The target is the bacterial methionine biosynthesis and transport regulator MtaR, of the LysR family.

Target sequence: MTLQQLKYAIEVANRGSMNEAAKRLFISQPSLSNAMKDLEEELRITIFERTNKGISLSKEGAEFLAYARQVVEQAELLEARYLNAKPSPQHFSVSTQTMRSR

Starting antibody Fv, numbered sequentially along each chain: VH: EVQLVESGPALVKPTQTLTLTCSFSGFSLSDLDLRISWIRQPPGKALEWLALIASFIPPDYITYSSSLKTRLTISKDTSKSQVVLTMTNMDPVDTATYYCARVERDYVPSSSYLDLWGRGTLVTVSS VL: QPVLTQPPSASGTPGQRVTISCSGSSSNIGKRGASWYQQVPGTAPKLLIYGNDERPSGVPDRFSGSKSATSASLAISGLQSEDEADYYCAATEVSDIFGTVFGGGTKLTVL

A model of the two together, with the target as the first chain:
Amino acid sequence: MTLQQLKYAIEVANRGSMNEAAKRLFISQPSLSNAMKDLEEELRITIFERTNKGISLSKEGAEFLAYARQVVEQAELLEARYLNAKPSPQHFSVSTQTMRSR
Amino acid sequence: EVQLVESGPALVKPTQTLTLTCSFSGFSLSDLDLRISWIRQPPGKALEWLALIASFIPPDYITYSSSLKTRLTISKDTSKSQVVLTMTNMDPVDTATYYCARVERDYVPSSSYLDLWGRGTLVTVSS
Amino acid sequence: QPVLTQPPSASGTPGQRVTISCSGSSSNIGKRGASWYQQVPGTAPKLLIYGNDERPSGVPDRFSGSKSATSASLAISGLQSEDEADYYCAATEVSDIFGTVFGGGTKLTVL
Repeated sequence: MTLQQLKYAIEVANRGSMNEAAKRLFISQPSLSNAMKDLEEELRITIFERTNKGISLSKEGAEFLAYARQVVEQAELLEARYLNAKPSPQHFSVSTQTMRSR
Repeated sequence: EVQLVESGPALVKPTQTLTLTCSFSGFSLSDLDLRISWIRQPPGKALEWLALIASFIPPDYITYSSSLKTRLTISKDTSKSQVVLTMTNMDPVDTATYYCARVERDYVPSSSYLDLWGRGTLVTVSS
Repeated sequence: QPVLTQPPSASGTPGQRVTISCSGSSSNIGKRGASWYQQVPGTAPKLLIYGNDERPSGVPDRFSGSKSATSASLAISGLQSEDEADYYCAATEVSDIFGTVFGGGTKLTVL
């Protein structure tokens, strides 16, 4: 399981369309579809269900994506910490900002 | 139907502490997707972002406006479906309409936006 | 030094196209994009545009957004009298992914 797979799954969910998500991600629809199949196989769950209106989330998929968003967000916070940390804050508080950087 | 309603005192005296409550209902998502910001707007002036609390794999994520962070505290009580903002040492310049809003995320590009706003509550700070 | 800069006012006549600019930086708008909010006087702000160019349900397609490496733009085509409002751009704070910074707002007058 990779951060890239998580970002792909989130985008597919947000667009409700494999084709629209692939356009936003600048990759081919077959590559995105295969990456999603690989992720679902690895986790042994169905994340996406095809409907007559496009793609929707299964119940397991909605739960998985709630966690996936937090993993991606934590990775983004880690990056932001170091892109903005030089020089380090001199007046460090005992606030949740310290907890964010874990 | 998701709704946000702000509540708190309409009048506060200088130096007092303001406590505002954002009550929310109709969430179809788990607590992991709860993200609430506070924003204020002095009469005739621009929007100013104040604080955020987001549910997160422990601990919750909290951040404040850098200019006001020493005066602000945000917390949540998911059992009451409430988020609480406390602002210390109120001054007449803090007279504003205070809003709570739901924070949603987009991930390509990575961004945050305020998709649902409460109607706001006016707080006047006057002797 | 405001983080996001908007013109304080803009104007147009019914049926015209108006654009409102929002100048930021490569680290905020360039990297993380912008959102736009409409505030009719006496009401709460309402989301118009997110993710630079996405419209929520119920926002007419005459509202559109775009961005460059350091700035964002809101365009309103087919201007109507009901579009007279304040318009705010917003971006995500550089130091975190949830923090929001607003532009100073633009008062749009429909002549």

No experiment stands behind these structures or binding outcomes; they are all predictions.

## Candidate 1: VH position 58

We begin with P to A at position 58 of VH. Set against the parent, our best design so far, its predicted binding is equivalent. Neither residue keeps a steady hold on the target, and this spot in CDR-H2 seems able to do without proline's rigid ring, although the pose shifts. We keep the parent.

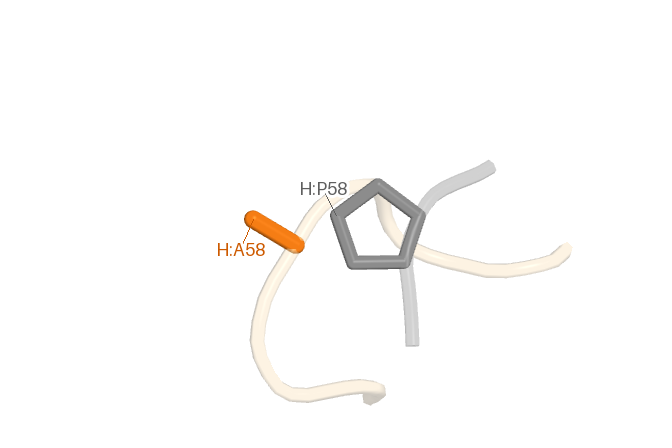
P to A at VH position 58, old side chain gray and new orange, with no target residue (blue in the close-ups) near enough to draw. Dashes in these pictures mark polar contacts in a single prediction; only those that persist from model to model count as bonds in the text.

## Candidate 2: VL position 98

In the model, F to W at position 98 of VL seems unfavorable to binding. The parent's phenylalanine, in CDR-L3, rests against target E73. With tryptophan, the complex cannot be placed reliably. Perhaps the double ring is too bulky, but we have no contacts to check. Phenylalanine stays.

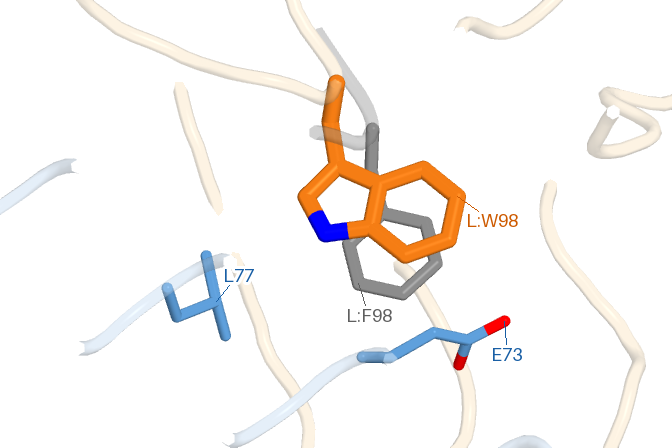
F to W at VL position 98, beside target E73 and L77.

## Candidate 3: VL position 98 again

With F to I at position 98 of VL, predicted binding comes out weaker than the parent's. The ring that lies against target E73 is gone, and again no trustworthy pose emerges. Since a larger aromatic and a smaller branched side chain both lose, I infer that phenylalanine's particular shape matters. We retain it.

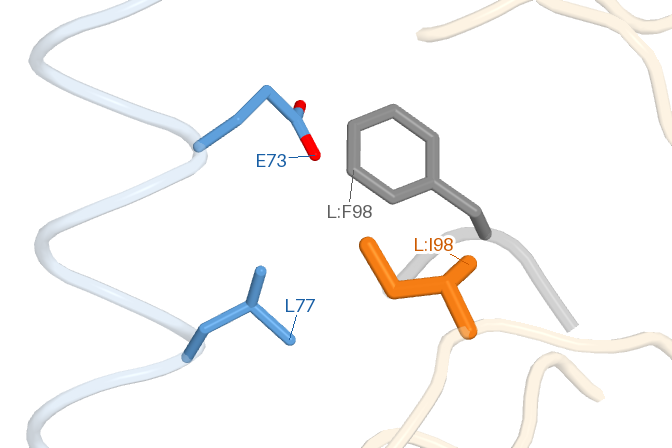
F to I at VL position 98, beside target E73 and L77.

## Candidate 4: VH position 107

From what the model says, Y to H at position 107 of VH likely has little effect on binding. This CDR-H3 tyrosine lies against target I10, R69, V72 and E73, and hydrogen-bonds to E73. In a shifted pose, histidine trades R69 for target E76 and moves the hydrogen bond there, while VH S110 also settles against E76. One polar ring apparently substitutes for another. The parent stands.

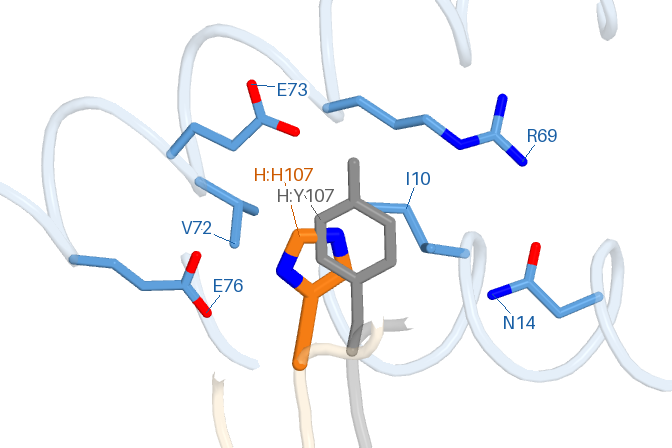
Y to H at VH position 107, among target I10, R69, V72, E73 and E76.

## Candidate 5: VH position 110

Introducing S to T at position 110 of VH decreases predicted affinity. The serine, in CDR-H3, hydrogen-bonds to target E76. Threonine has a hydroxyl too, yet yields no dependable pose. Its extra methyl may crowd the site or bend the loop, though that is a guess. We stay with serine.

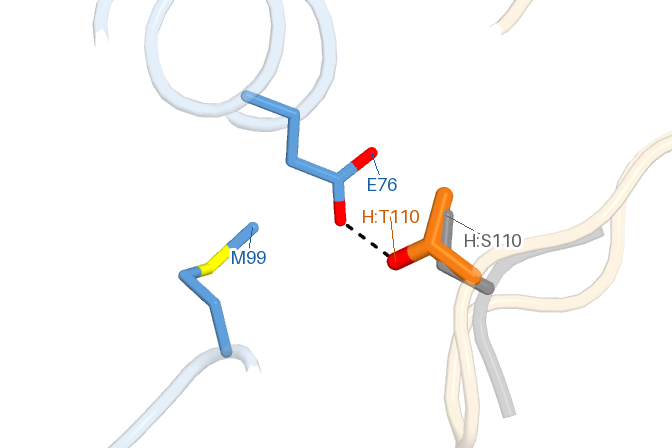
S to T at VH position 110, near target E76 and M99.

## Candidate 6: VH positions 56 and 61

Here we have two CDR-H2 edits in VH, F to Y at position 56 and Y to L at position 61. Compared with the parent, computed binding is judged about equal.

VH F56 lies across target Q70, E73, Q74 and L77; tyrosine keeps Q70 and E73 and hydrogen-bonds to the latter. VH Y61 leans on target L77, whereas leucine only grazes target E73 and M99. The pose shifts, with gains and losses elsewhere that may cancel. We cannot separate the edits, and neither goes forward.

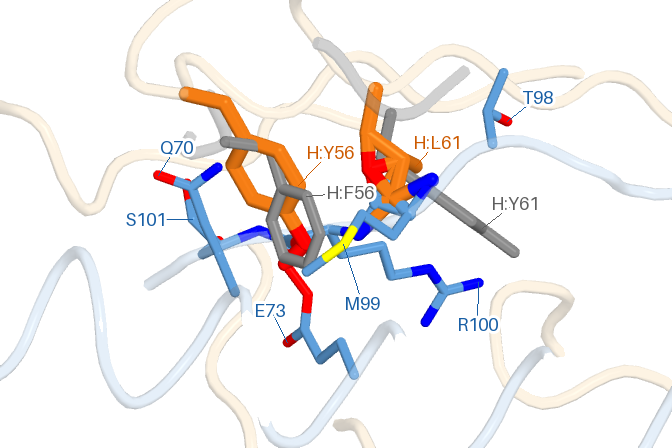
F to Y at VH position 56 and Y to L at VH position 61, the old binder overlaid on the new pose, near target Q70, E73 and M99.

## Candidate 7: VH position 109

Placed in the parent, P to L at position 109 of VH appears highly favorable to predicted binding. The CDR-H3 proline has no stable target contact, and leucine merely brushes target R24, so look at the neighbors. As the pose shifts, VH D106 gains a salt bridge to R24, VH V108 packs against that same arginine, and VH S110 nestles against target E76.

Some contacts go, including the salt bridge from VH R105 to target E73. My reading is that removing proline's backbone constraint lets the loop seat itself better. This becomes the parent.

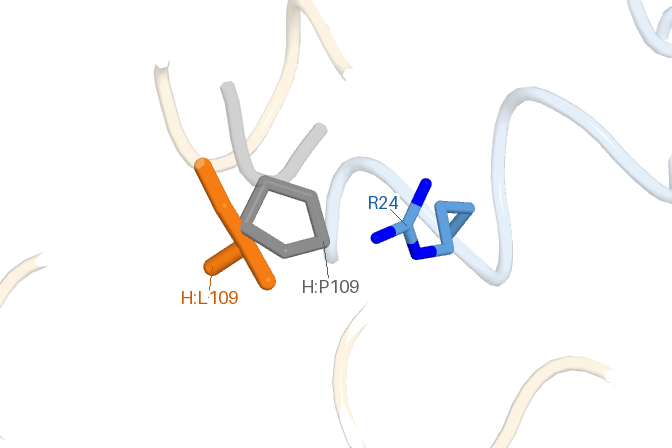
P to L at VH position 109, beside target R24.

## Candidate 8: VH position 36

With I to V at position 36 of VH, modelled binding comes out about equal to the parent's. Neither side chain at this CDR-H1 position steadily touches the target, which may be why trimming one carbon matters little. VH L32 regains contact with target Y67, to no evident benefit. Isoleucine remains.

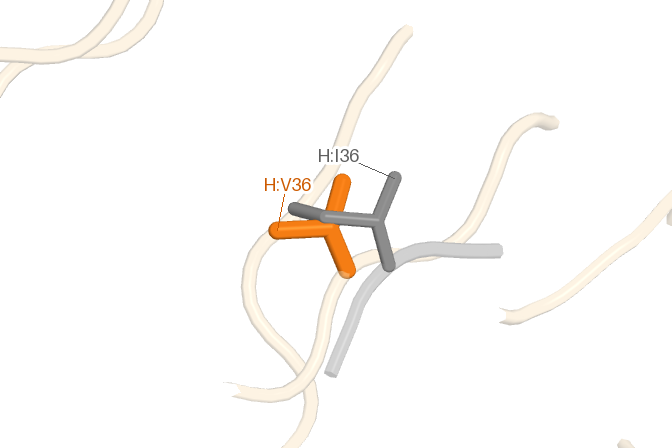
I to V at VH position 36, with no target residue near enough to draw.

## Candidate 9: VH position 106

According to the model, D to E at position 106 of VH likely diminishes binding. Both acids form the salt bridge from CDR-H3 to target R24, but the longer glutamate also approaches target E11, and those like charges probably repel. The pose shifts too, costing VL E54 its packing against R24. We keep aspartate.

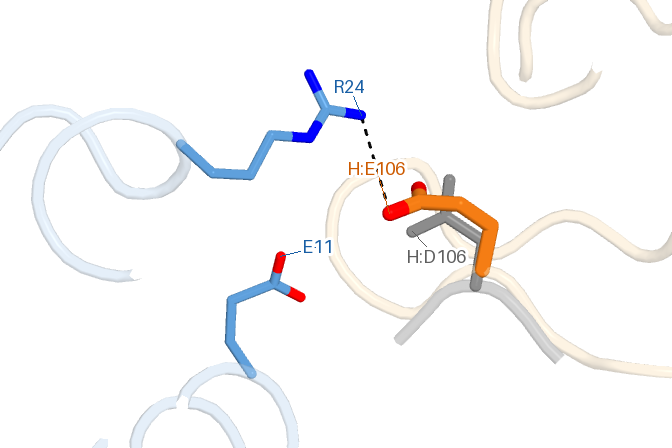
D to E at VH position 106, with target E11 and R24.

## Candidate 10: VH position 59

Introducing P to N at position 59 of VH increases predicted affinity. Neither residue has a lasting target contact, so the effect looks indirect. Nearby in CDR-H2, VH I57 gains a backbone hydrogen bond with target Q74, perhaps because the loop can now adjust. VH L32 also regains target Y67, though that brings no advantage in candidate 8. We carry asparagine forward.

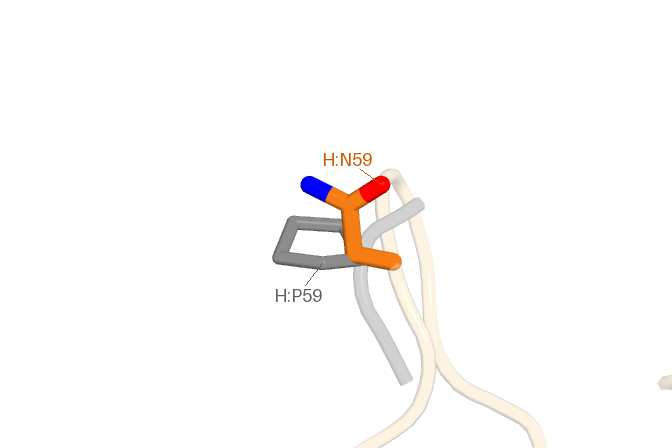
P to N at VH position 59, with no target residue close enough to show.

## Candidate 11: VH position 106 again

Now we compare D to Y at position 106 of VH with the parent, and its predicted binding is worse. Aspartate's salt bridge to target R24 gives way to glancing contacts with target R15 and R24. In the shifted pose, VH V108 loses R24 as well, and a new bridge to it from VL D53 apparently cannot compensate. Both replacements suggest that a short acid suits this position, and aspartate stays.

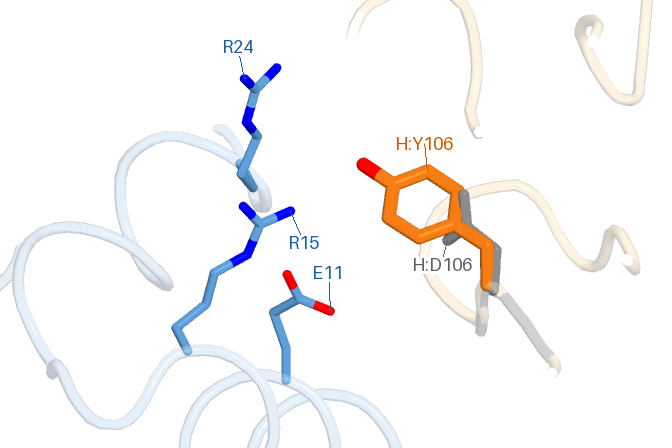
D to Y at VH position 106, with target E11, R15 and R24.

## Candidate 12: VH position 108

It seems from the prediction that V to T at position 108 of VH is unfavorable to binding. This CDR-H3 valine sits against target R24; threonine, similar in shape but polar, only skims target E11 and L25. Arginine's hydrocarbon stem may prefer a nonpolar neighbor. Elsewhere, VH R105 recovers its bridge to target E73, but VH I57 loses its bond to target Q74 and VL F98 leaves target L77. We retain valine.

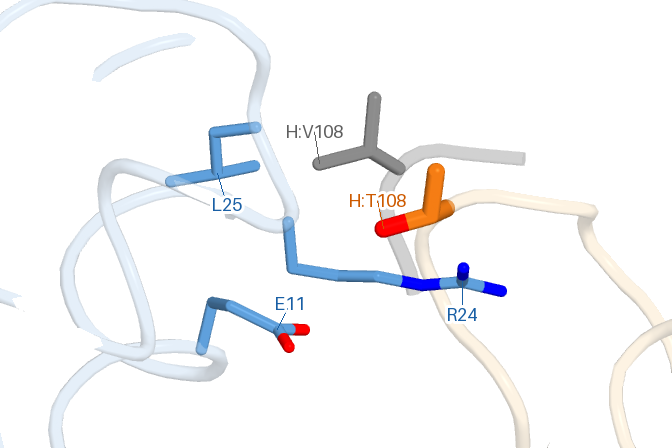
V to T at VH position 108, with target E11, R24 and L25.

## Candidate 13: VL position 97

With I to Y at position 97 of VL, computed binding comes out weaker than the parent's. The CDR-L3 isoleucine touches target E76 and L77. Tyrosine keeps both, adds target E73 and hydrogen-bonds to E76. But the pose shifts, and neighboring VL F98 comes away from E73 and L77. The larger residue seems to gain at its neighbor's expense. The parent is unchanged.

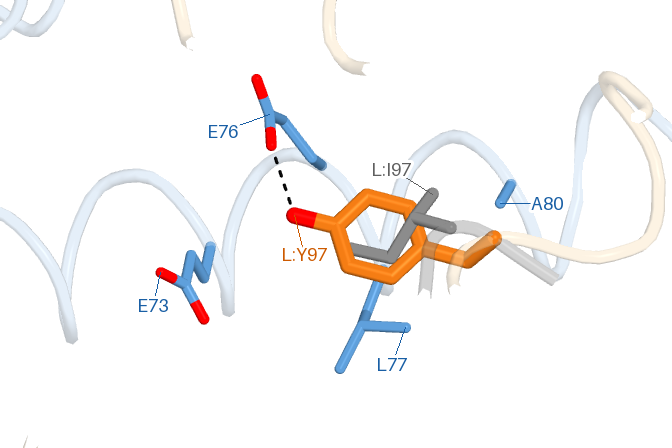
I to Y at VL position 97, with target E73, E76, L77 and A80.

## Candidate 14: VH position 33 and VL position 99

Take D to N at position 33 of VH together with G to A at position 99 of VL. The model says this pair likely enhances binding. In CDR-H1, aspartate forms a salt bridge with target R69; neutral asparagine instead packs against target A66 and R69 and hydrogen-bonds to the A66 backbone. Its amide can donate a hydrogen bond, which a carboxylate cannot. Meanwhile, VH S55 loses its backbone bond with target Q70.

The CDR-L3 position has no steady target contact either way, though alanine might stiffen the loop. We cannot credit either edit alone, and both go forward.

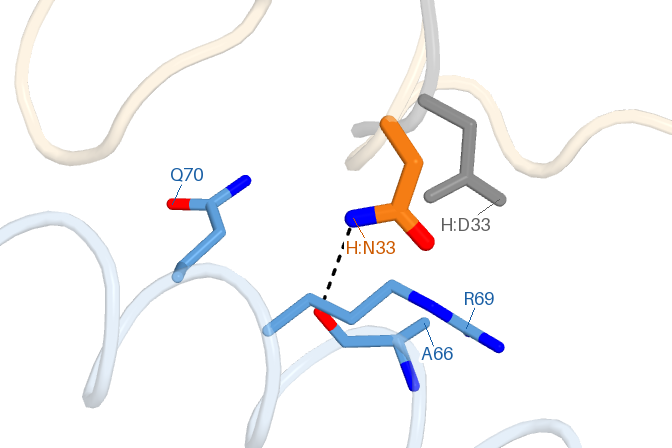
D to N at VH position 33, with target A66, R69 and Q70.

## Candidate 15: VL position 97 again

Introducing I to V at position 97 of VL leaves predicted affinity essentially unchanged. In this parent, isoleucine meets target E73, E76 and L77. The shorter valine gives up only E73, suggesting that this contact is dispensable. We keep isoleucine.

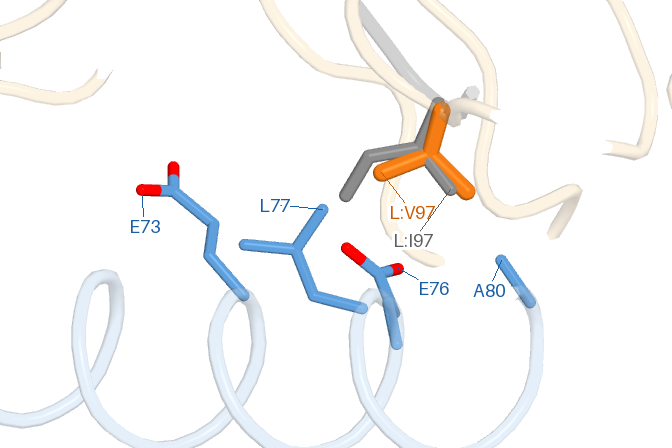
I to V at VL position 97, with target E73, E76, L77 and A80.

## What the predictions favor

Our best design is candidate 14, predicted to bind far better than the start. It carries VH N33, N59 and L109, and VL A99.

Final sequence: VH: EVQLVESGPALVKPTQTLTLTCSFSGFSLSDLNLRISWIRQPPGKALEWLALIASFIPNDYITYSSSLKTRLTISKDTSKSQVVLTMTNMDPVDTATYYCARVERDYVLSSSYLDLWGRGTLVTVSS VL: QPVLTQPPSASGTPGQRVTISCSGSSSNIGKRGASWYQQVPGTAPKLLIYGNDERPSGVPDRFSGSKSATSASLAISGLQSEDEADYYCAATEVSDIFATVFGGGTKLTVL

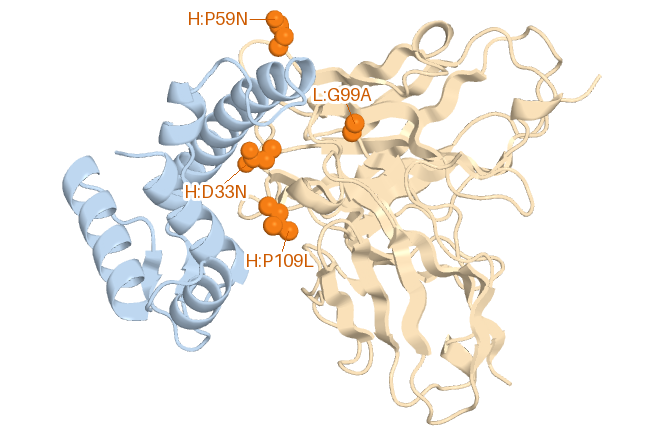
The whole final complex, target pale blue and binder pale orange, with side chains that differ from the start as orange spheres.

So what does MtaR want? Along its helical stretch from A66 to L77, the favored design packs nonpolar and aromatic side chains: VH L32, F56, I57 and Y61, and VL I97 and F98. Target E73 and E76 take positive partners, VH R35 and R105, plus hydrogen bonds from a polar ring at VH 107 and a small serine at VH 110. Around target R24, the predictions favor a short acid at VH 106 and nonpolar valine at VH 108, with acidic VL E54 bridging to target R15 and R24.

They also favor leucine at VH 109 and asparagine at VH 59 over proline, although alanine at VH 58 brings no such gain. They argue against replacing VL F98, putting a bulky ring at VL 97, branching VH 110, making VH 108 polar, or giving VH 106 a longer acid or an uncharged ring.